Scientist: The target is a Knr4/Smi1-like domain-containing protein.

Target sequence: MSSELDRVINELKMLSGGESLNVDLPDDALITRYEKDIGFTFPEDYKKALKEVSNVFYGTVELLSVTKDGNYYGELAQALRDARDQGLPEDWLPICEDNGSYYCLVPNGQVRYWTTDGYSDEKWPDLASWIKQVWIESN

Starting minibinder: MKKFKDMTDDEKVEYVQNRYRSTLERYLEKHGGDDEEATQDMLALAERRLRQVLGDRYDAVINR

Co-folded model of the target and the binder:
Amino acid sequence: MSSELDRVINELKMLSGGESLNVDLPDDALITRYEKDIGFTFPEDYKKALKEVSNVFYGTVELLSVTKDGNYYGELAQALRDARDQGLPEDWLPICEDNGSYYCLVPNGQVRYWTTDGYSDEKWPDLASWIKQVWIESN
Amino acid sequence: MKKFKDMTDDEKVEYVQNRYRSTLERYLEKHGGDDEEATQDMLALAERRLRQVLGDRYDAVINR
């Protein structure tokens, strides 16, 4: 995990002022069960973000949620099913929904923007960069 | 794509409302139609977001 990820997570928490969605942050046990249930291994930086900021309500975006019941409107598993039904590659992981499009983690560690028309040219070199540039600074 | 900070207030309202409307529509489609609690939750989230991003301008923009 990078120290830049820690810095942007802490910056995001400070900017949010404690505002959150009405869901709990997942713990390691829930994340492990969730990975098994959906058949996807999460990168370590993403698991850190899930545990620390996945319910943060700040700016104009929200991370998809990993919840115990699996029935939240922003549920990661449902978004993954929906995106795969629309043609998302199987090794791409949606992390944030934007009006039927998705910011996704891809195998090389980048975040990419995916639409039903295919990939855009927009990309961020890692999750920390996406948090800084999209979640924090685009407001 | 225009960044949110560069949108006009009317564009910001439309963007936020569309975001939560899209989320609600997909949710209702997967859960067999109407869900009043989910609908009220999405309306509340949209309002909460607009209050946060518009700040003191919220009433002037929404209620003009």

Colleague: Every structure and effect on binding here comes from computation, not from measurement.

Scientist: Suppose the binder acquires arginine in place of Lys3, in its opening loop, and methionine in place of Arg48, in helix 2. Which way does predicted binding move?

Colleague: Downward, by prediction, so neither is kept. In the parent, Arg48 forms a salt bridge with target Glu19, hydrogen-bonds to the Ser20 backbone and rests against Phe57, while binder Lys3 only grazes target Ser138. This candidate has no reliable bound structure, and neither mutation can be blamed alone.

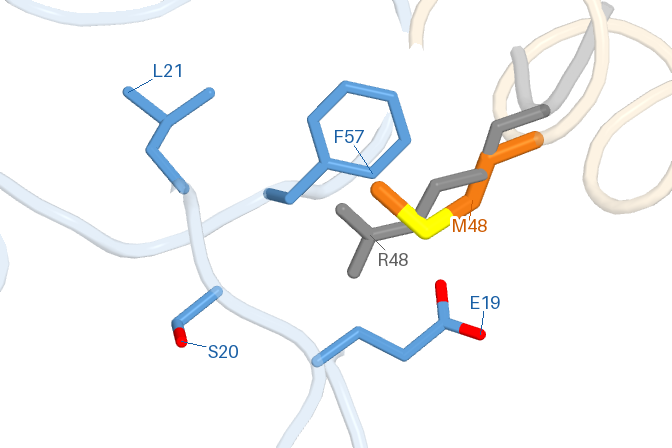
Methionine (orange) in place of binder Arg48 (gray), with target Glu19, Ser20, Leu21 and Phe57 (blue). Only one of the repeated predictions is pictured each time, with dashes for its possible hydrogen bonds; the text follows the consensus of the predictions, so the two can differ.

Scientist: Does lysine in place of Val53, in helix 2, strengthen, weaken or preserve modelled binding?

Colleague: Preserves it, by this estimate, so the parent stays. Valine skims target Gly59, and lysine adds only faint contact with Thr60 and Asn139. Some hydrogen bonds disappear elsewhere without evident cost.

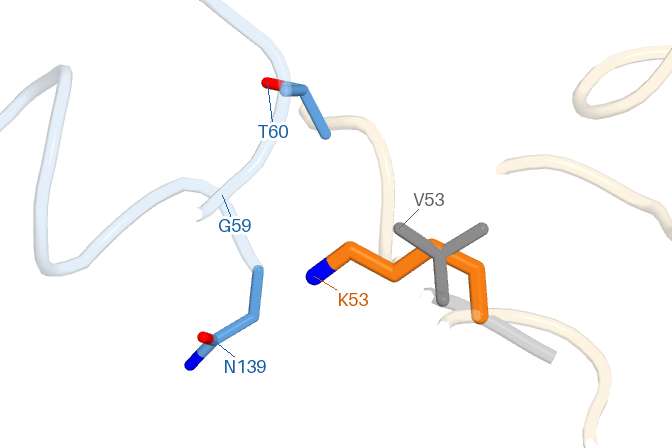
Lysine in place of binder Val53, with target Gly59, Thr60 and Asn139.

Scientist: Is tyrosine in place of Arg48 tolerated without loss of computed affinity?

Colleague: No, predicted affinity falls sharply, and we keep arginine. The candidate cannot be placed confidently on the target. A rigid aromatic ring may suit the polar edge at target Glu19 and Ser20 poorly.

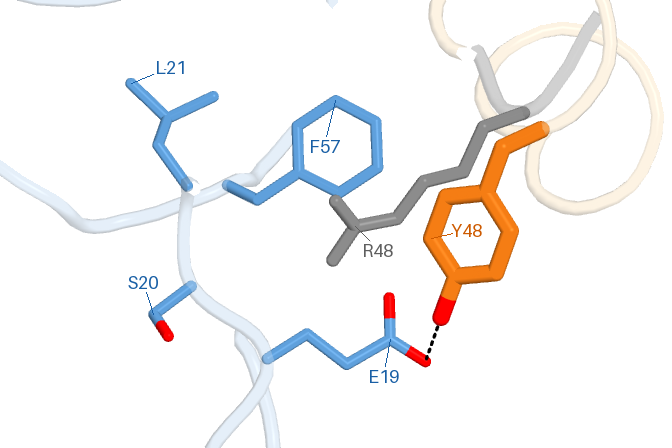
Tyrosine in place of binder Arg48, with target Glu19, Ser20, Leu21 and Phe57.

Scientist: How would you classify asparagine in place of Leu45 together with lysine in place of Arg48, both in helix 2?

Colleague: Neutral in predicted affinity, so neither is kept. Leu45 brushes target Leu21, Phe57 and Tyr72; asparagine settles against the first two and hydrogen-bonds to Tyr72, Tyr73 and the Asn22 backbone. Lysine retains target Ser20 and Phe57 but loses the Glu19 salt bridge. Gains and losses may cancel.

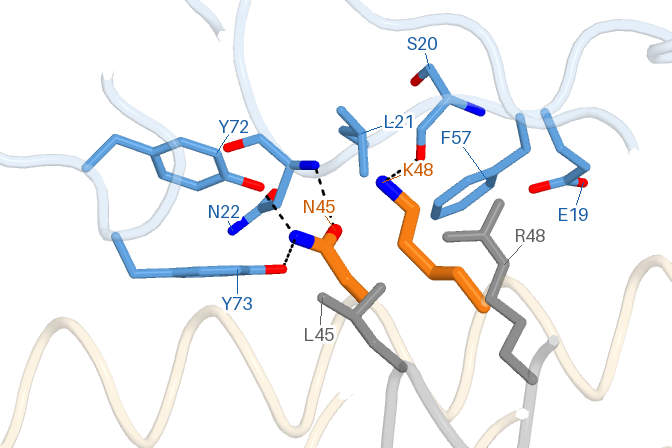
Asparagine and lysine in place of binder Leu45 and Arg48, with target Glu19, Ser20, Leu21, Asn22, Phe57, Tyr72 and Tyr73.

Scientist: Is the predicted binding weaker with glutamine in place of Lys5, in the opening loop?

Colleague: No, comparable binding is predicted, and the parent stands. Lys5 shares a backbone hydrogen bond with target Ser138 and leans on Asn139, whereas glutamine hardly reaches Glu137. Those contacts with the target's tail seem to matter little.

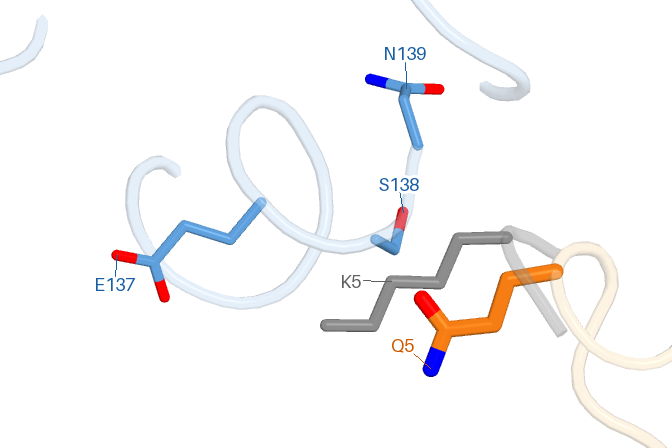
Glutamine in place of binder Lys5, with target Glu137, Ser138 and Asn139.

Scientist: If the parent acquires aspartate in place of Arg26, in helix 1, where does modelled binding go?

Colleague: Probably nowhere; the prediction is flat, and arginine stays. The salt bridge to target Glu97 vanishes, and aspartate sits near the similarly charged target Asp82. That sounds unfavorable, though a new hydrogen bond from binder Gln52 to the target's Gly59 backbone may compensate.

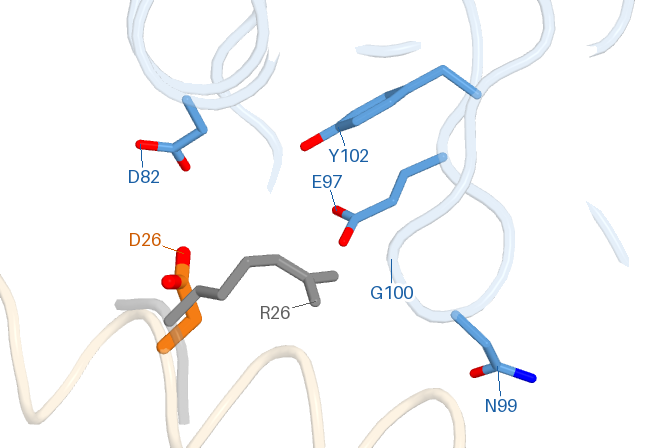
Aspartate in place of binder Arg26, with target Asp82, Glu97, Asn99, Gly100 and Tyr102.

Scientist: What is your best estimate for asparagine in place of Arg48?

Colleague: It preserves computed binding, leaving the parent unchanged. Asparagine still meets target Phe57 but gives up Glu19 and Ser20. The salt bridge therefore looks dispensable, at least with a small polar replacement.

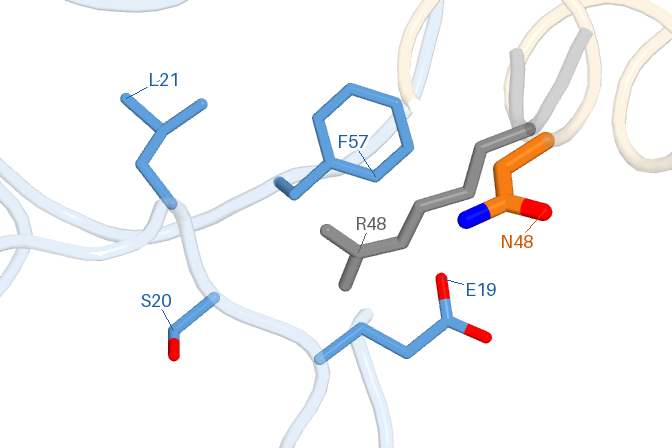
Asparagine in place of binder Arg48, with target Glu19, Ser20, Leu21 and Phe57.

Scientist: Is arginine in place of Lys30, in helix 1, tolerated?

Colleague: Yes, and predicted affinity even improves, making this the new parent. Both side chains form a salt bridge with target Asp82, but arginine also lies against Gln78, plausibly through its longer reach and broad guanidinium group. Binder Arg19 also gains packing with target Glu62.

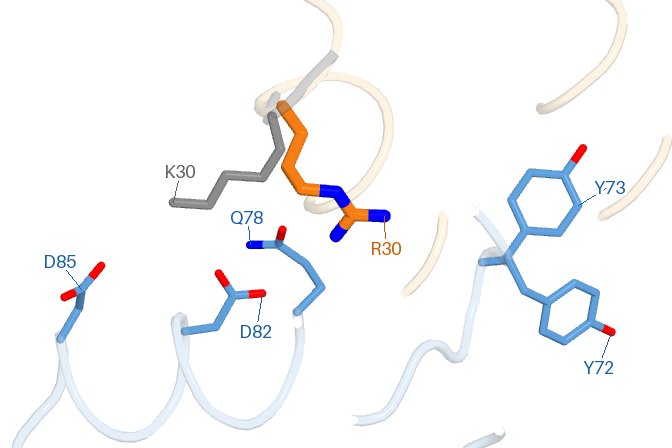
Arginine in place of binder Lys30, with target Tyr72, Tyr73, Gln78, Asp82 and Asp85.

Scientist: On that parent, classify methionine in place of Arg48, this time alone.

Colleague: Strongly affinity-reducing in the prediction, so it is dropped. Methionine keeps target Phe57 but loses Glu19 and Ser20, and packing against target Glu62, Tyr73 and Tyr113 slips elsewhere. Since asparagine sheds the same local bonds harmlessly, I infer that this position prefers a hydrophilic side chain.

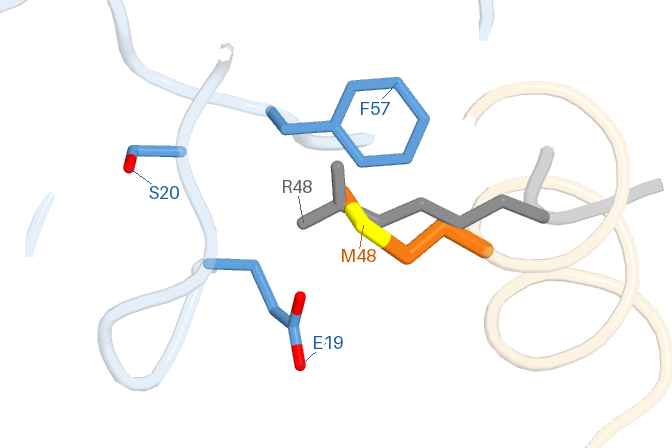
Methionine in place of binder Arg48, with target Glu19, Ser20 and Phe57.

Scientist: Is the predicted binding weaker with lysine in place of Arg48 plus histidine in place of its neighbor Arg49?

Colleague: Yes, predicted binding is much weaker, and both arginines stay. Arg49 lies along target Phe57, Gly59 and Thr60, hydrogen-bonds to the Tyr58 and Gly59 backbones, and pairs with Glu62. Histidine loses Tyr58 and Thr60 and trades the salt bridge for a hydrogen bond, while lysine again misses target Glu19. The shorter, mostly uncharged histidine is a plausible cause, but this candidate doesn't isolate it.

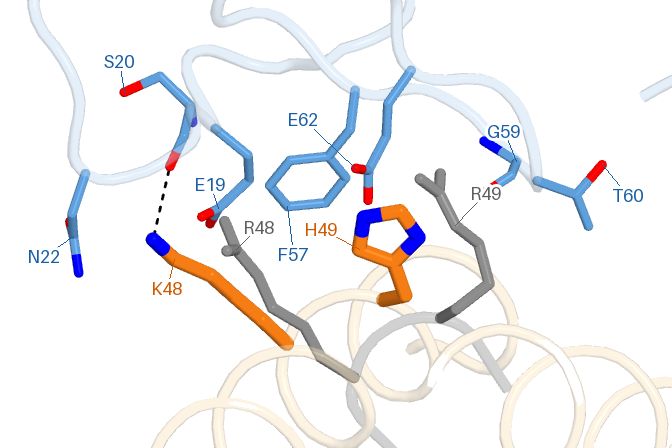
Lysine and histidine in place of binder Arg48 and Arg49, with target Glu19, Ser20, Phe57, Gly59, Thr60 and Glu62.

Scientist: Imagine lysine in place of Arg19, in helix 1. Which direction does computed binding take?

Colleague: Upward, by prediction, and this becomes the parent. Arginine hydrogen-bonds to the target's Thr60 backbone, touches Val61 and Glu62, and forms a salt bridge with the latter. Lysine keeps only the Glu62 packing, so the contacts don't explain the gain.

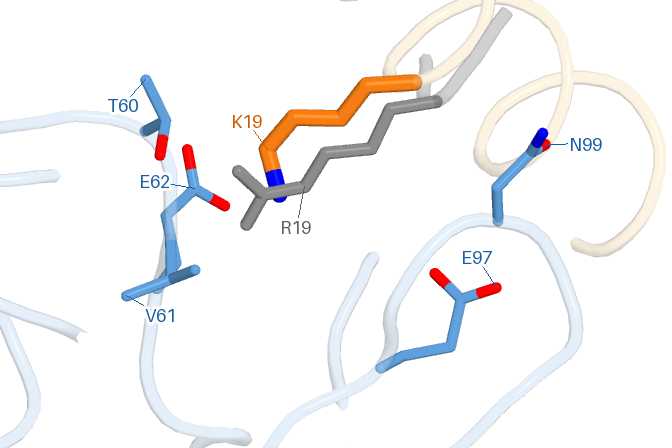
Lysine in place of binder Arg19, with target Thr60, Val61, Glu62, Glu97 and Asn99.

Scientist: Does glutamate in place of Asp41, in helix 2, strengthen, weaken or preserve predicted binding?

Colleague: Weakens it, by this estimate, so aspartate remains. Asp41 sits against target Tyr73 and hydrogen-bonds to it, while glutamate finds no lasting partner. The charge is identical, which suggests that the extra methylene spoils the fit.

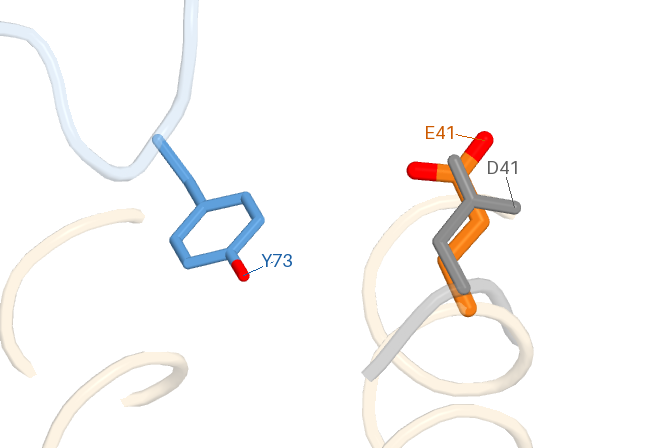
Glutamate in place of binder Asp41, with target Tyr73.

Scientist: Can the parent take arginine in place of Met1, at its amino terminus, and tyrosine in place of Ser22, in helix 1, without losing predicted affinity?

Colleague: Yes, modelled affinity rises, and both carry forward. Arginine keeps methionine's contact with target Tyr113, adding salt bridges to Asp98 and Glu122 and a hydrogen bond to Tyr103. Tyrosine covers target Asn99 and Gly100, which serine scarcely reaches. Binder Arg26 also switches from target Glu97 to Asp82. Charge pairing and added surface could both help; their shares are unknown.

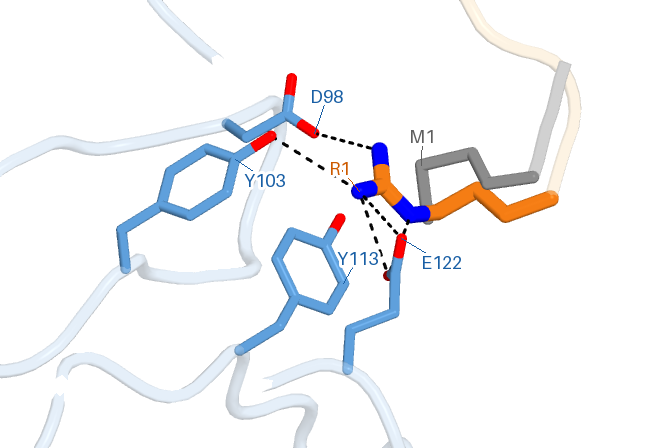
Arginine in place of binder Met1, with target Asp98, Tyr103, Tyr113 and Glu122.

Scientist: Is valine in place of Leu45 predicted to be affinity-enhancing, affinity-reducing or neutral?

Colleague: Affinity-reducing by a large predicted margin, so leucine stays. In this parent it presses on target Phe57, whereas valine meets Leu21 instead, and packing against target Glu62, Tyr73 and Asp82 loosens elsewhere. Valine's beta-branching may suit this helical site poorly; asparagine, short but not beta-branched, is tolerated in the earlier paired candidate.

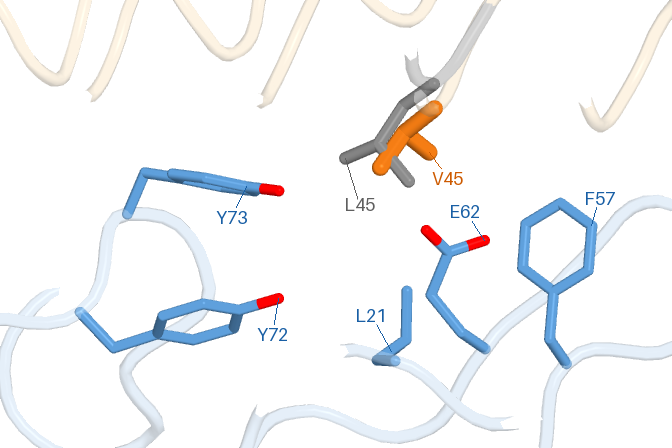
Valine in place of binder Leu45, with target Leu21, Phe57, Glu62, Tyr72 and Tyr73.

Scientist: Is a candidate with arginine in place of Lys5 expected to bind less well than the parent?

Colleague: No, similar binding is predicted, and it isn't adopted. Contact with target Asn139 gives way to a hydrogen bond with the Glu137 backbone. As with glutamine, the position appears permissive.

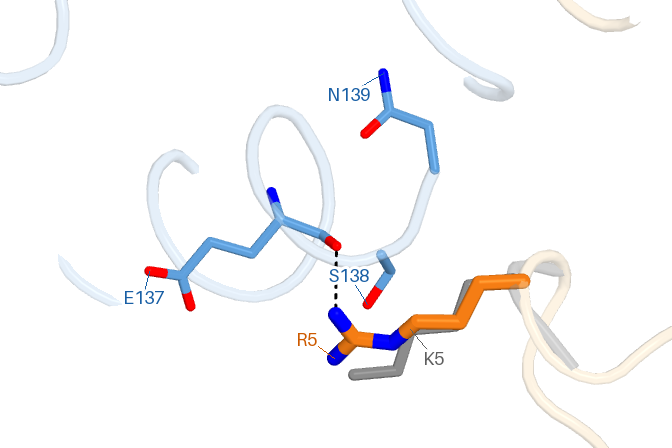
Arginine in place of binder Lys5, with target Glu137, Ser138 and Asn139.

Scientist: With methionine in place of Arg26, which way would modelled binding move?

Colleague: It stays about level in the prediction, so the parent is retained. Arginine's salt bridge and packing with target Asp82 dwindle to a glancing touch. Together with the aspartate candidate, this suggests the position needs no positive charge.

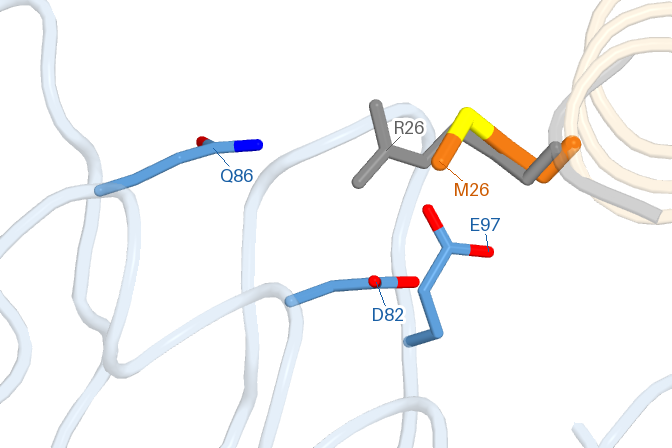
Methionine in place of binder Arg26, with target Asp82, Gln86 and Glu97.

Scientist: Which candidate ranks best overall?

Colleague: The one carrying Arg1, Lys19, Tyr22 and Arg30. Its interface is confidently modelled, and its predicted binding is far better than the starting design's.

Its sequence: RKKFKDMTDDEKVEYVQNKYRYTLERYLERHGGDDEEATQDMLALAERRLRQVLGDRYDAVINR

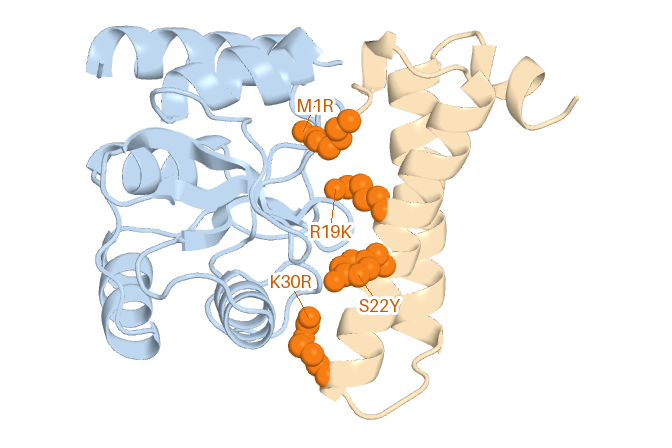
The final complex, with the target pale blue, the binder pale orange and side chains that differ from the start as orange spheres.

Scientist: So what does this target want from a binder?

Colleague: The predictions favor a helix 2 fitted closely to target Phe57 and Tyr73. Binder Leu45, Arg48, Arg49 and Gln52 gather around the phenylalanine, with Arg49 also bonding to the adjoining target backbone and Glu62. The tyrosine is best met by a short hydrogen-bond acceptor, binder Asp41.

Elsewhere on the binder, they favor arginine at 30, lysine at 19, and the combination of Arg1, facing the acidic target Asp98 and Glu122, with an aromatic at 22, tyrosine, over target Asn99 and Gly100. Binder positions 5, 26 and 53 tolerate the replacements tried, so a salt bridge or hydrogen bond alone doesn't make a position important.

They disfavor methionine or tyrosine at 48, valine at 45, glutamate at 41, and Lys48 combined with His49. Even conservative mutations move predicted binding in both directions, so match side-chain length and shape as carefully as charge.